# Recognizing a mixed polar and apolar surface on RelE

A surface that sets charged groups beside exposed apolar ones poses a double problem: a binder must cover the apolar patches while replacing the water it strips from their polar neighbors. An antibody Fv faced such a site, made of strands and loops, on the bacterial addiction module toxin RelE. All structures and binding effects here were a model's predictions, not measurements.

Target: MYQIRYRSSAAKMLQRMPNNIAKTVVRKINQLAENPYAPNNNVTRLTGERGYRLRVGDWRVLYEIHDDTVIIEIVKIGPRGGVYR

Starting Fv: VH: DVQLQESGPSLVKPSQTLSLTCSVTGDSITNRAWSWIRKFPGNRLEYMGFVNTSGNTGYNPSLKSRISITRDTSKNQYYLDLNSVTTEDTATYYCANRILKYWGQGTLVTVSA VL: DIVLTQSPATLSVTPGNSVSLSCRASQSVNDQLHWYQQKSHESPRLLIKYASELMSGIPSRFSGSGSGTDFTLSINSVETEDFGMYFCQQRPTLNFTFGGGTKLEIK

This is the structural model for those sequences.
Amino acid sequence: MYQIRYRSSAAKMLQRMPNNIAKTVVRKINQLAENPYAPNNNVTRLTGERGYRLRVGDWRVLYEIHDDTVIIEIVKIGPRGGVYR
Amino acid sequence: DVQLQESGPSLVKPSQTLSLTCSVTGDSITNRAWSWIRKFPGNRLEYMGFVNTSGNTGYNPSLKSRISITRDTSKNQYYLDLNSVTTEDTATYYCANRILKYWGQGTLVTVSA
Amino acid sequence: DIVLTQSPATLSVTPGNSVSLSCRASQSVNDQLHWYQQKSHESPRLLIKYASELMSGIPSRFSGSGSGTDFTLSINSVETEDFGMYFCQQRPTLNFTFGGGTKLEIK
Repeated sequence: MYQIRYRSSAAKMLQRMPNNIAKTVVRKINQLAENPYAPNNNVTRLTGERGYRLRVGDWRVLYEIHDDTVIIEIVKIGPRGGVYR
Repeated sequence: DVQLQESGPSLVKPSQTLSLTCSVTGDSITNRAWSWIRKFPGNRLEYMGFVNTSGNTGYNPSLKSRISITRDTSKNQYYLDLNSVTTEDTATYYCANRILKYWGQGTLVTVSA
Repeated sequence: DIVLTQSPATLSVTPGNSVSLSCRASQSVNDQLHWYQQKSHESPRLLIKYASELMSGIPSRFSGSGSGTDFTLSINSVETEDFGMYFCQQRPTLNFTFGGGTKLEIK
């Protein structure tokens, strides 16, 4: 199972989100840990070998898969359109 | 530059535990996940399992009842223990990082009465 | 488990000619298919990651193609140092699996 680690910007966004939405986002993120490469209509590969986007309702999670450490790093969390800045 | 070297006995009797050490230089073992792989006579490769940066493991289901992978971060070493070996466990054993980019030179272990 | 089937088992070639080696997966691995070379008395060497990305230091005569279930390793103008075993390996599952290998030998 992959270990989930959050960058500080993603962790701060989780703290600012409404609690129910944050719980749902965390649950969906944790589901990636068993097999982040499993087929998933809510996942889009972005760029490079490690860049991905997970859709959770109106929210987007940017993450990287680090196979050498067996870590999924959560890079950024934001609302639709806003996650890219 | 990451380097790995296997060490341990070359001959193990059936029913005993095969124990190998991988010594890592050029990086801390806490920075990566680390693997054991074996190659049987006839050139078949089998992934055995890994230990990750937190010391948690993942094992090949066919070996799960017999395998243990551990580490000692103070020695920068990680270990393979394979219990209850048979002659079918005769193979060349390799240590490698998780993504199988850096490999040790391999060590042949023969299981024989 | 994902089964990888390599063909042919043995491929005899005269240096200078080109060859293609096949790896087929029992289910889709997307682009998570990697190629290794193992020469006699050496450890495996990663040649190509993610089906087509050539590793640093690997000669440009090596190339990889394919996605999903059908993958090819190509060697353009085989040189004498290229003889040995070639393995494919899948990465999408935590328990990696390897193909049975193709032996590339001199004709």

The prefixes H: and L: mark the antibody's heavy and light chains, each numbered sequentially, and unprefixed residues belong to RelE. Each step modified the best design so far, the parent sequence.

## 1. H:S54E and L:P92Y

H:Ser54 hydrogen-bonded to Gln3, while L:Pro92 only grazed Asn35 and Tyr37. Changing both brought a predicted gain and a new parent sequence. H:Glu54 kept the hydrogen bond and added a salt bridge to Arg5, L:Tyr92 lay against Tyr37, and L:Asn30 bonded to the Tyr37 backbone. Charge pairing, aromatic contact or both may have helped.

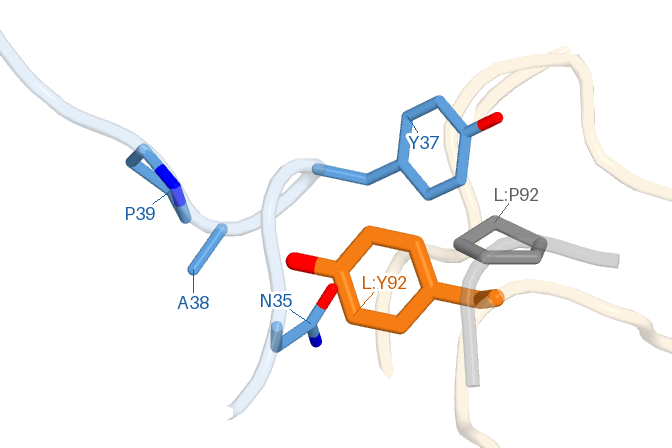
L:P92Y beside Asn35, Tyr37, Ala38 and Pro39, with the old side chain gray, the new one orange and target residues blue. Dashes in these pictures mark polar contacts in a single prediction; the discussion ignores those that don't recur across predictions.

## 2. L:L94Y

Tyrosine replaced L:Leu94, which rested against Met1 and Tyr2. The variant ranked far worse and could not be placed reliably on RelE. The ring may have been too bulky, though no dependable contacts were available to show this.

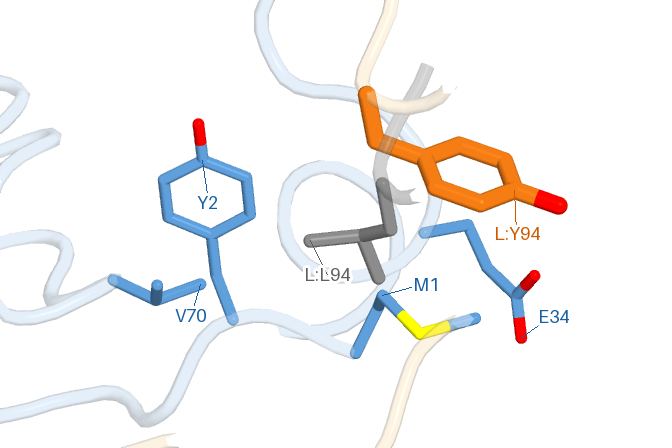
L:L94Y near Met1, Tyr2, Glu34 and Val70.

## 3. H:R32Y and L:Q32F

In the parent sequence, H:Arg32 brushed Asp68 and Thr69, and L:Gln32 contacted Tyr37. With two aromatic replacements, the Fv was predicted to bind more weakly. H:Tyr32 met Asp68 and L:Phe32 met Tyr37, but L:Asn30 lost its hydrogen bond. That loss, or removing a positive charge near Asp68, may have been responsible.

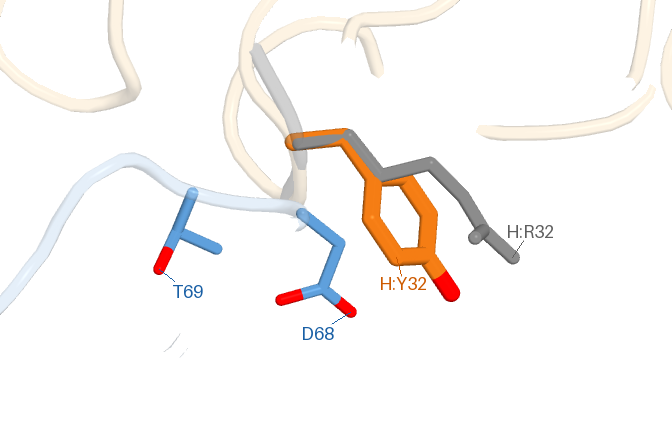
H:R32Y beside Asp68 and Thr69.

## 4. H:R98L and L:Y92H

This step altered H:Arg98, which lay across Asp68 and Val70, and L:Tyr92, which covered Tyr37. A large predicted loss followed. No reliable binding arrangement emerged, and the effects of the two changes could not be separated.

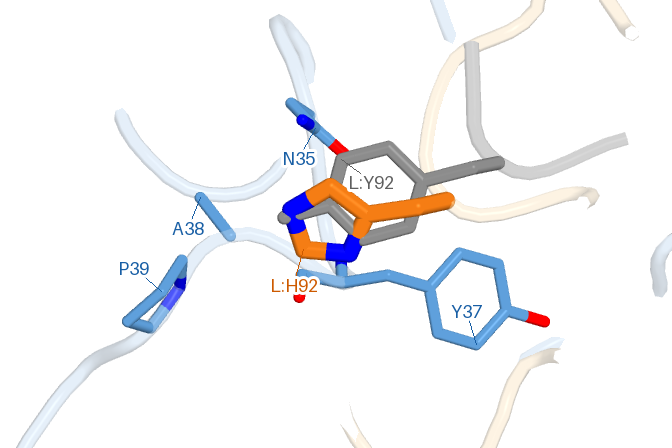
L:Y92H near Asn35, Tyr37, Ala38 and Pro39.

## 5. H:R98F

H:Arg98, against Asp68 and Val70, was next changed alone. The result was expected to be a much weaker binder. Phenylalanine retained Val70 but contacted Asp67 instead of Asp68. An uncharged ring probably suited this acidic loop less well than a flexible, positive side chain.

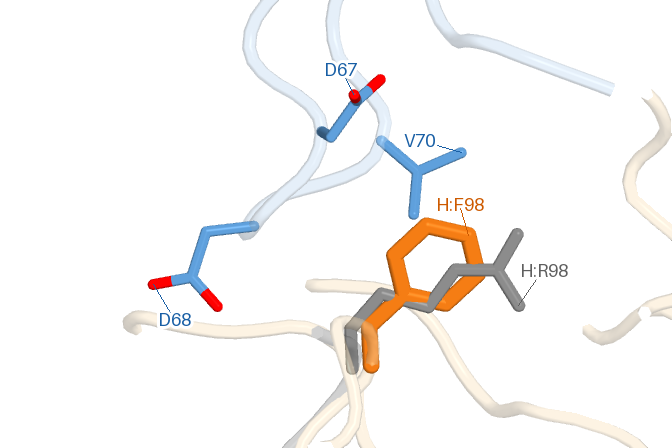
H:R98F beside Asp67, Asp68 and Val70.

## 6. H:N52D and L:Y50A

Both old residues made marginal contacts, H:Asn52 with Gln3 and Thr69, and L:Tyr50 with Asp67. The pair of changes ranked better and was carried forward. H:Asp52 hydrogen-bonded to Gln3, and neighboring H:Thr53 gained bonds to Gln3 and Arg5, while L:Ala50 had no stable partner. The richer polar network offered a plausible explanation, although removing the tyrosine may also have mattered.

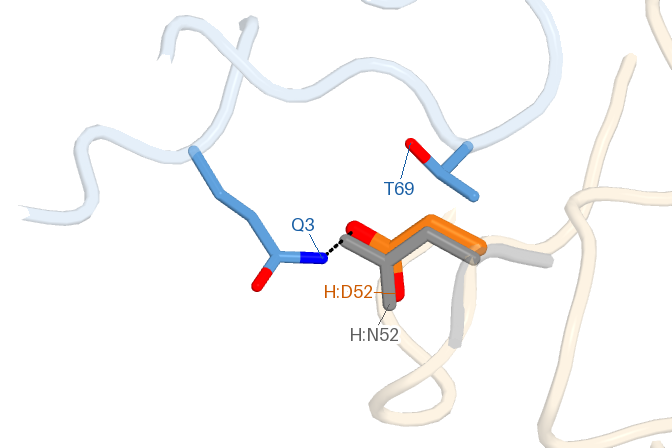
H:N52D beside Gln3 and Thr69.

## 7. H:F50L

The ring of H:Phe50, seated against Val70, gave way to leucine. By the model, this Fv was far less likely to bind. Leucine made no persistent target contact, suggesting that the ring's reach was needed to cover the valine.

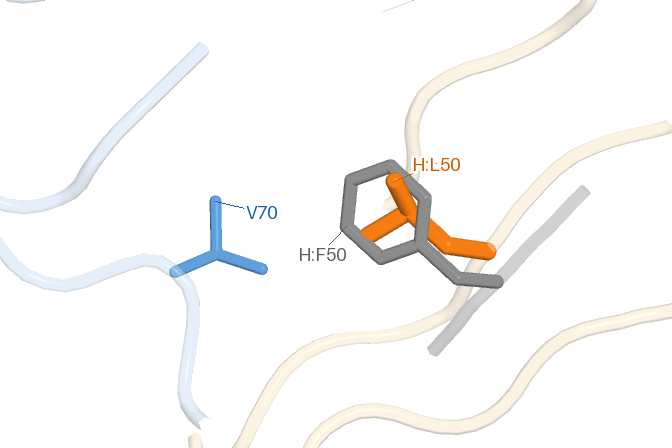
H:F50L near Val70.

## 8. H:N31I and H:T53A

H:Asn31 merely skimmed Thr69, whereas H:Thr53 rested on it and hydrogen-bonded to Gln3 and Arg5. Replacing both caused a large predicted loss. H:Ile31 remained peripheral, H:Ala53 lost steady contact, and H:Asp52 and H:Glu54 loosened their hold on Gln3. Removing the threonine hydroxyl probably disrupted the network, but that change was not tested alone.

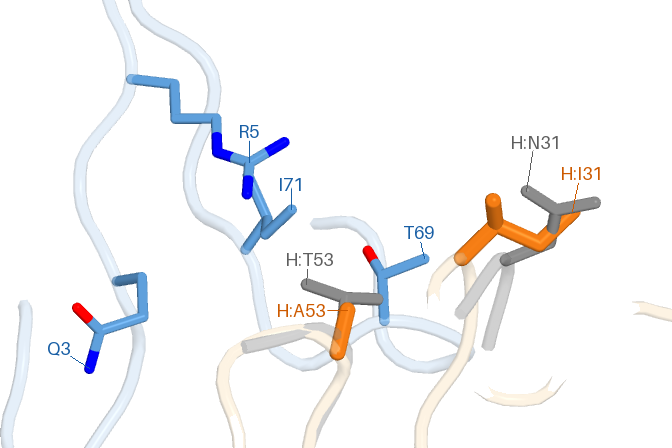
H:T53A and H:N31I with Gln3, Arg5, Thr69 and Ile71.

## 9. L:Q32L

Leucine replaced L:Gln32, which lay against Tyr37. The variant was predicted to bind more tightly and became the parent sequence. Leucine touched the same residue, so no new partner explained the gain. A compact apolar side chain may have matched the ring better than an amide that was costly to dehydrate.

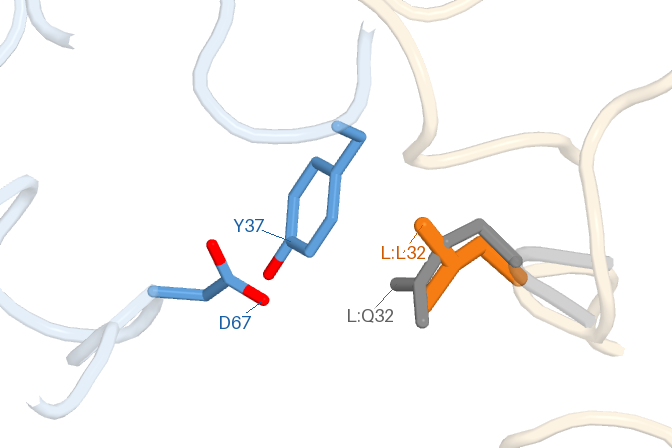
L:Q32L near Tyr37 and Asp67.

## 10. H:G58S

H:Gly58 had no lasting contact with RelE. Its change to serine ranked about the same and was not kept. Serine found no partner either, consistent with a position outside the interface.

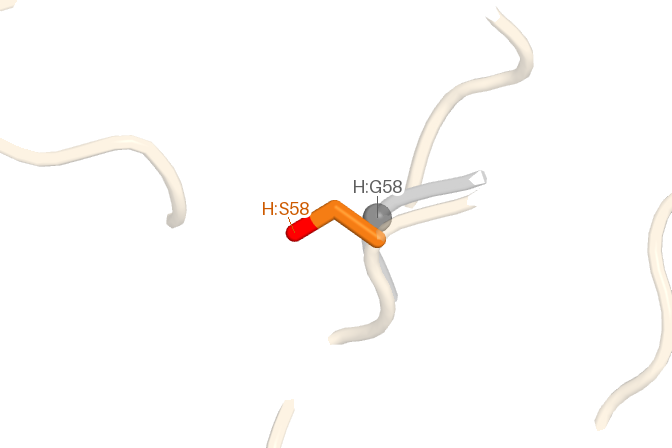
H:G58S, with no target residue close enough to draw.

## 11. H:R98F and L:N30F

Phenylalanines replaced H:Arg98, against Asp68 and Val70, and L:Asn30, at the fringe of Tyr37. Predicted binding was much weaker. L:Phe30 reached Pro39, and L:Tyr92 gained contacts with Asn35 and Ala38. However, H:Phe98 again traded Asp68 for Asp67, and other heavy-chain contacts with Asp68 and Gln3 disappeared. The light-chain additions apparently could not offset losing the arginine.

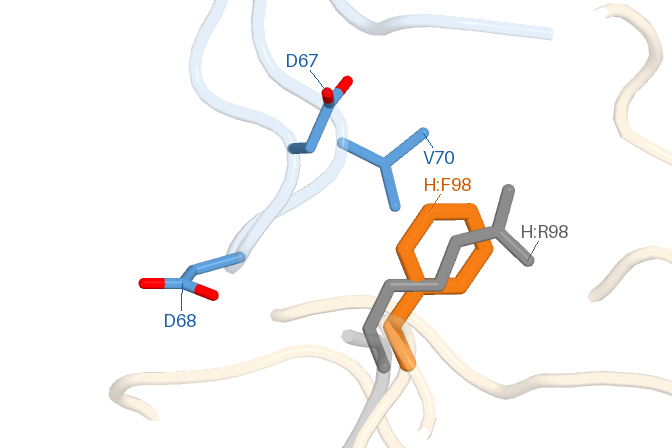
H:R98F with Asp67, Asp68 and Val70.

## 12. H:I99T

H:Ile99 leaned against Asp67 and Asp68. Threonine left predicted binding essentially unchanged, and isoleucine was retained. The new residue kept both contacts and added hydrogen bonds to Asp68, as did the H:Arg98 backbone. These bonds may only have repaid the cost of displacing water.

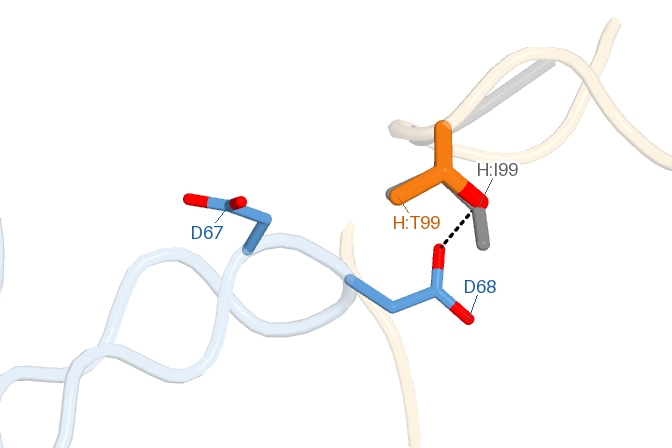
H:I99T beside Asp67 and Asp68.

## 13. L:L32F and L:Y92F

L:Leu32 and L:Tyr92 both contacted Tyr37, and the latter now also hydrogen-bonded to its backbone. With phenylalanine at both positions, the design ranked far worse. Both rings touched Tyr37, but the hydrogen bond was gone. The missing hydroxyl, extra bulk at L:32 or both could have caused the loss.

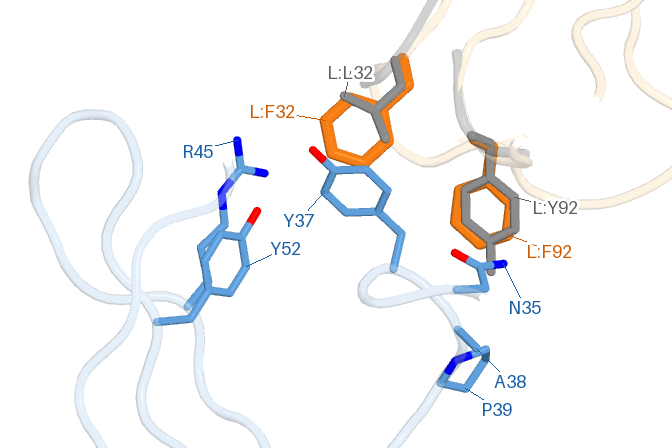
L:Y92F and L:L32F amid Asn35, Tyr37, Pro39, Arg45 and Tyr52.

## 14. L:L32Q and L:Y92P

The same two partners of Tyr37 were returned to their starting identities. This produced a large predicted loss. Glutamine and proline still met Tyr37, but without the bond to its backbone. Together with step 9, this suggested that the chemistry of these contacts mattered beyond simple proximity.

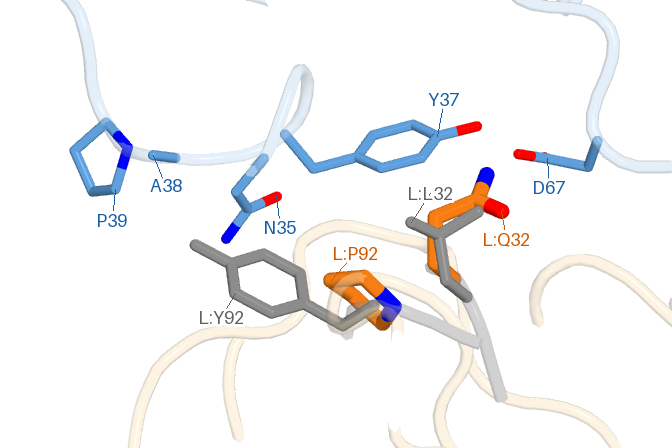
L:Y92P and L:L32Q near Asn35, Tyr37, Pro39 and Asp67.

## 15. H:D52L and H:R98I

Apolar residues replaced H:Asp52, bonded to Gln3, and H:Arg98, against Asp68 and Val70. The variant was expected to be a weaker binder. H:Leu52 and L:Leu94 now touched Val70, while H:Phe50 lost it. H:Ile98 retained only Asp68, and H:Arg32 lost its salt bridge to that residue. The new apolar contacts seemingly failed to compensate for those surrendered.

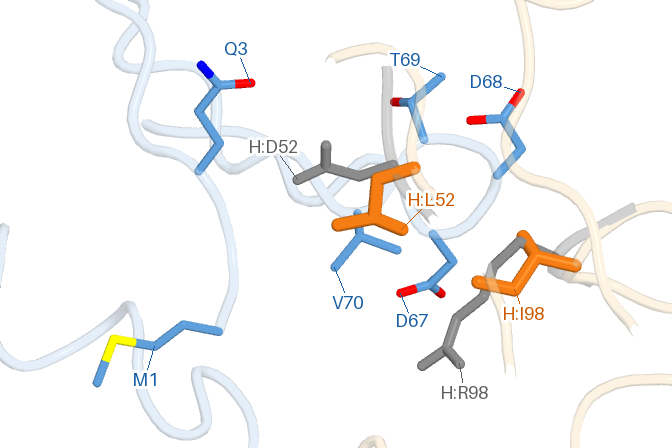
H:R98I and H:D52L with Gln3, Asp67, Asp68 and Val70.

## 16. H:N56I

Isoleucine replaced H:Asn56, which lacked a steady target partner. There was no clear predicted gain or loss, so the parent sequence stood. H:Ile56 grazed Gln3, while H:Asp52, H:Thr53 and H:Glu54 each lost an interaction with it. The contacts did not explain the neutral result.

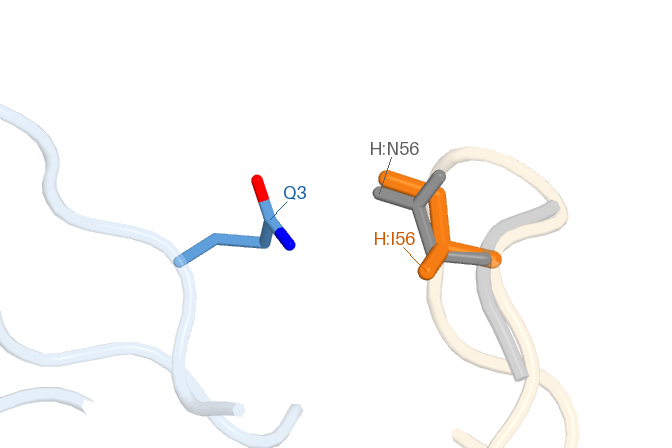
H:N56I near Gln3.

## 17. L:Y92P

L:Tyr92, which covered Tyr37 and bonded to its backbone, was reverted alone. The design ranked worse. Proline kept contact with Tyr37 but could not donate a hydrogen bond. This isolated a benefit of tyrosine, probably from its hydroxyl, its broader surface or both.

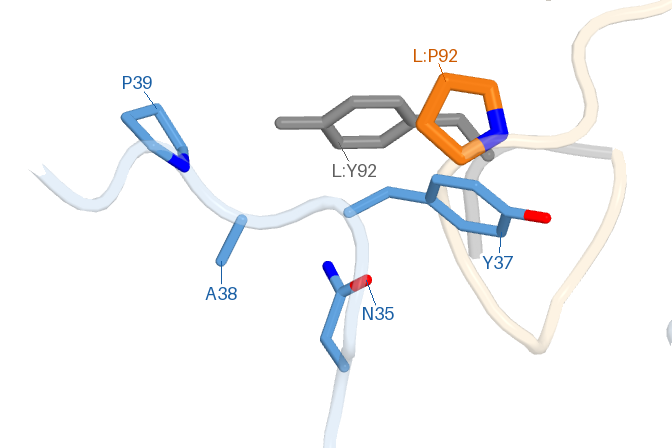
L:Y92P beside Asn35, Tyr37, Ala38 and Pro39.

## What the predictions favored

The best design came from step 9 and carried H:N52D, H:S54E, L:Q32L, L:Y50A and L:P92Y. It ranked far better than the start, with a confidently predicted interface.

Final Fv: VH: DVQLQESGPSLVKPSQTLSLTCSVTGDSITNRAWSWIRKFPGNRLEYMGFVDTEGNTGYNPSLKSRISITRDTSKNQYYLDLNSVTTEDTATYYCANRILKYWGQGTLVTVSA VL: DIVLTQSPATLSVTPGNSVSLSCRASQSVNDLLHWYQQKSHESPRLLIKAASELMSGIPSRFSGSGSGTDFTLSINSVETEDFGMYFCQQRYTLNFTFGGGTKLEIK

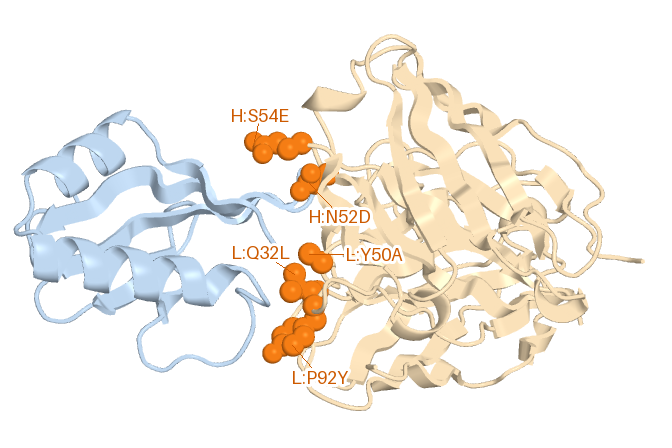
The final complex, with RelE pale blue, the Fv pale orange and side chains that differ from the start as orange spheres.

Around Asp67, Asp68 and Val70, the predictions favored arginine at H:98 and a phenylalanine ring at H:50. Asp68 was also held by a salt bridge from H:Arg32 and by hydrogen bonds from H:Asn97 and the H:Ala33 backbone, while H:99 accepted isoleucine or threonine. At Gln3 and Arg5, the preferred surface was polar and acidic, formed by H:Asp52, H:Thr53 and H:Glu54, although none was tested singly.

Tyr37 was best matched by compact, apolar L:Leu32 and aromatic, hydrogen-bonding L:Tyr92. L:Leu94 covered Met1 and Tyr2, and L:Asp31, never varied, paired with Arg45.

The predictions argued against apolar replacements for H:Arg98, a smaller residue at H:50, a bulky ring at L:94, and combinations that stripped hydrogen-bonding groups from H:52, H:53 or L:92.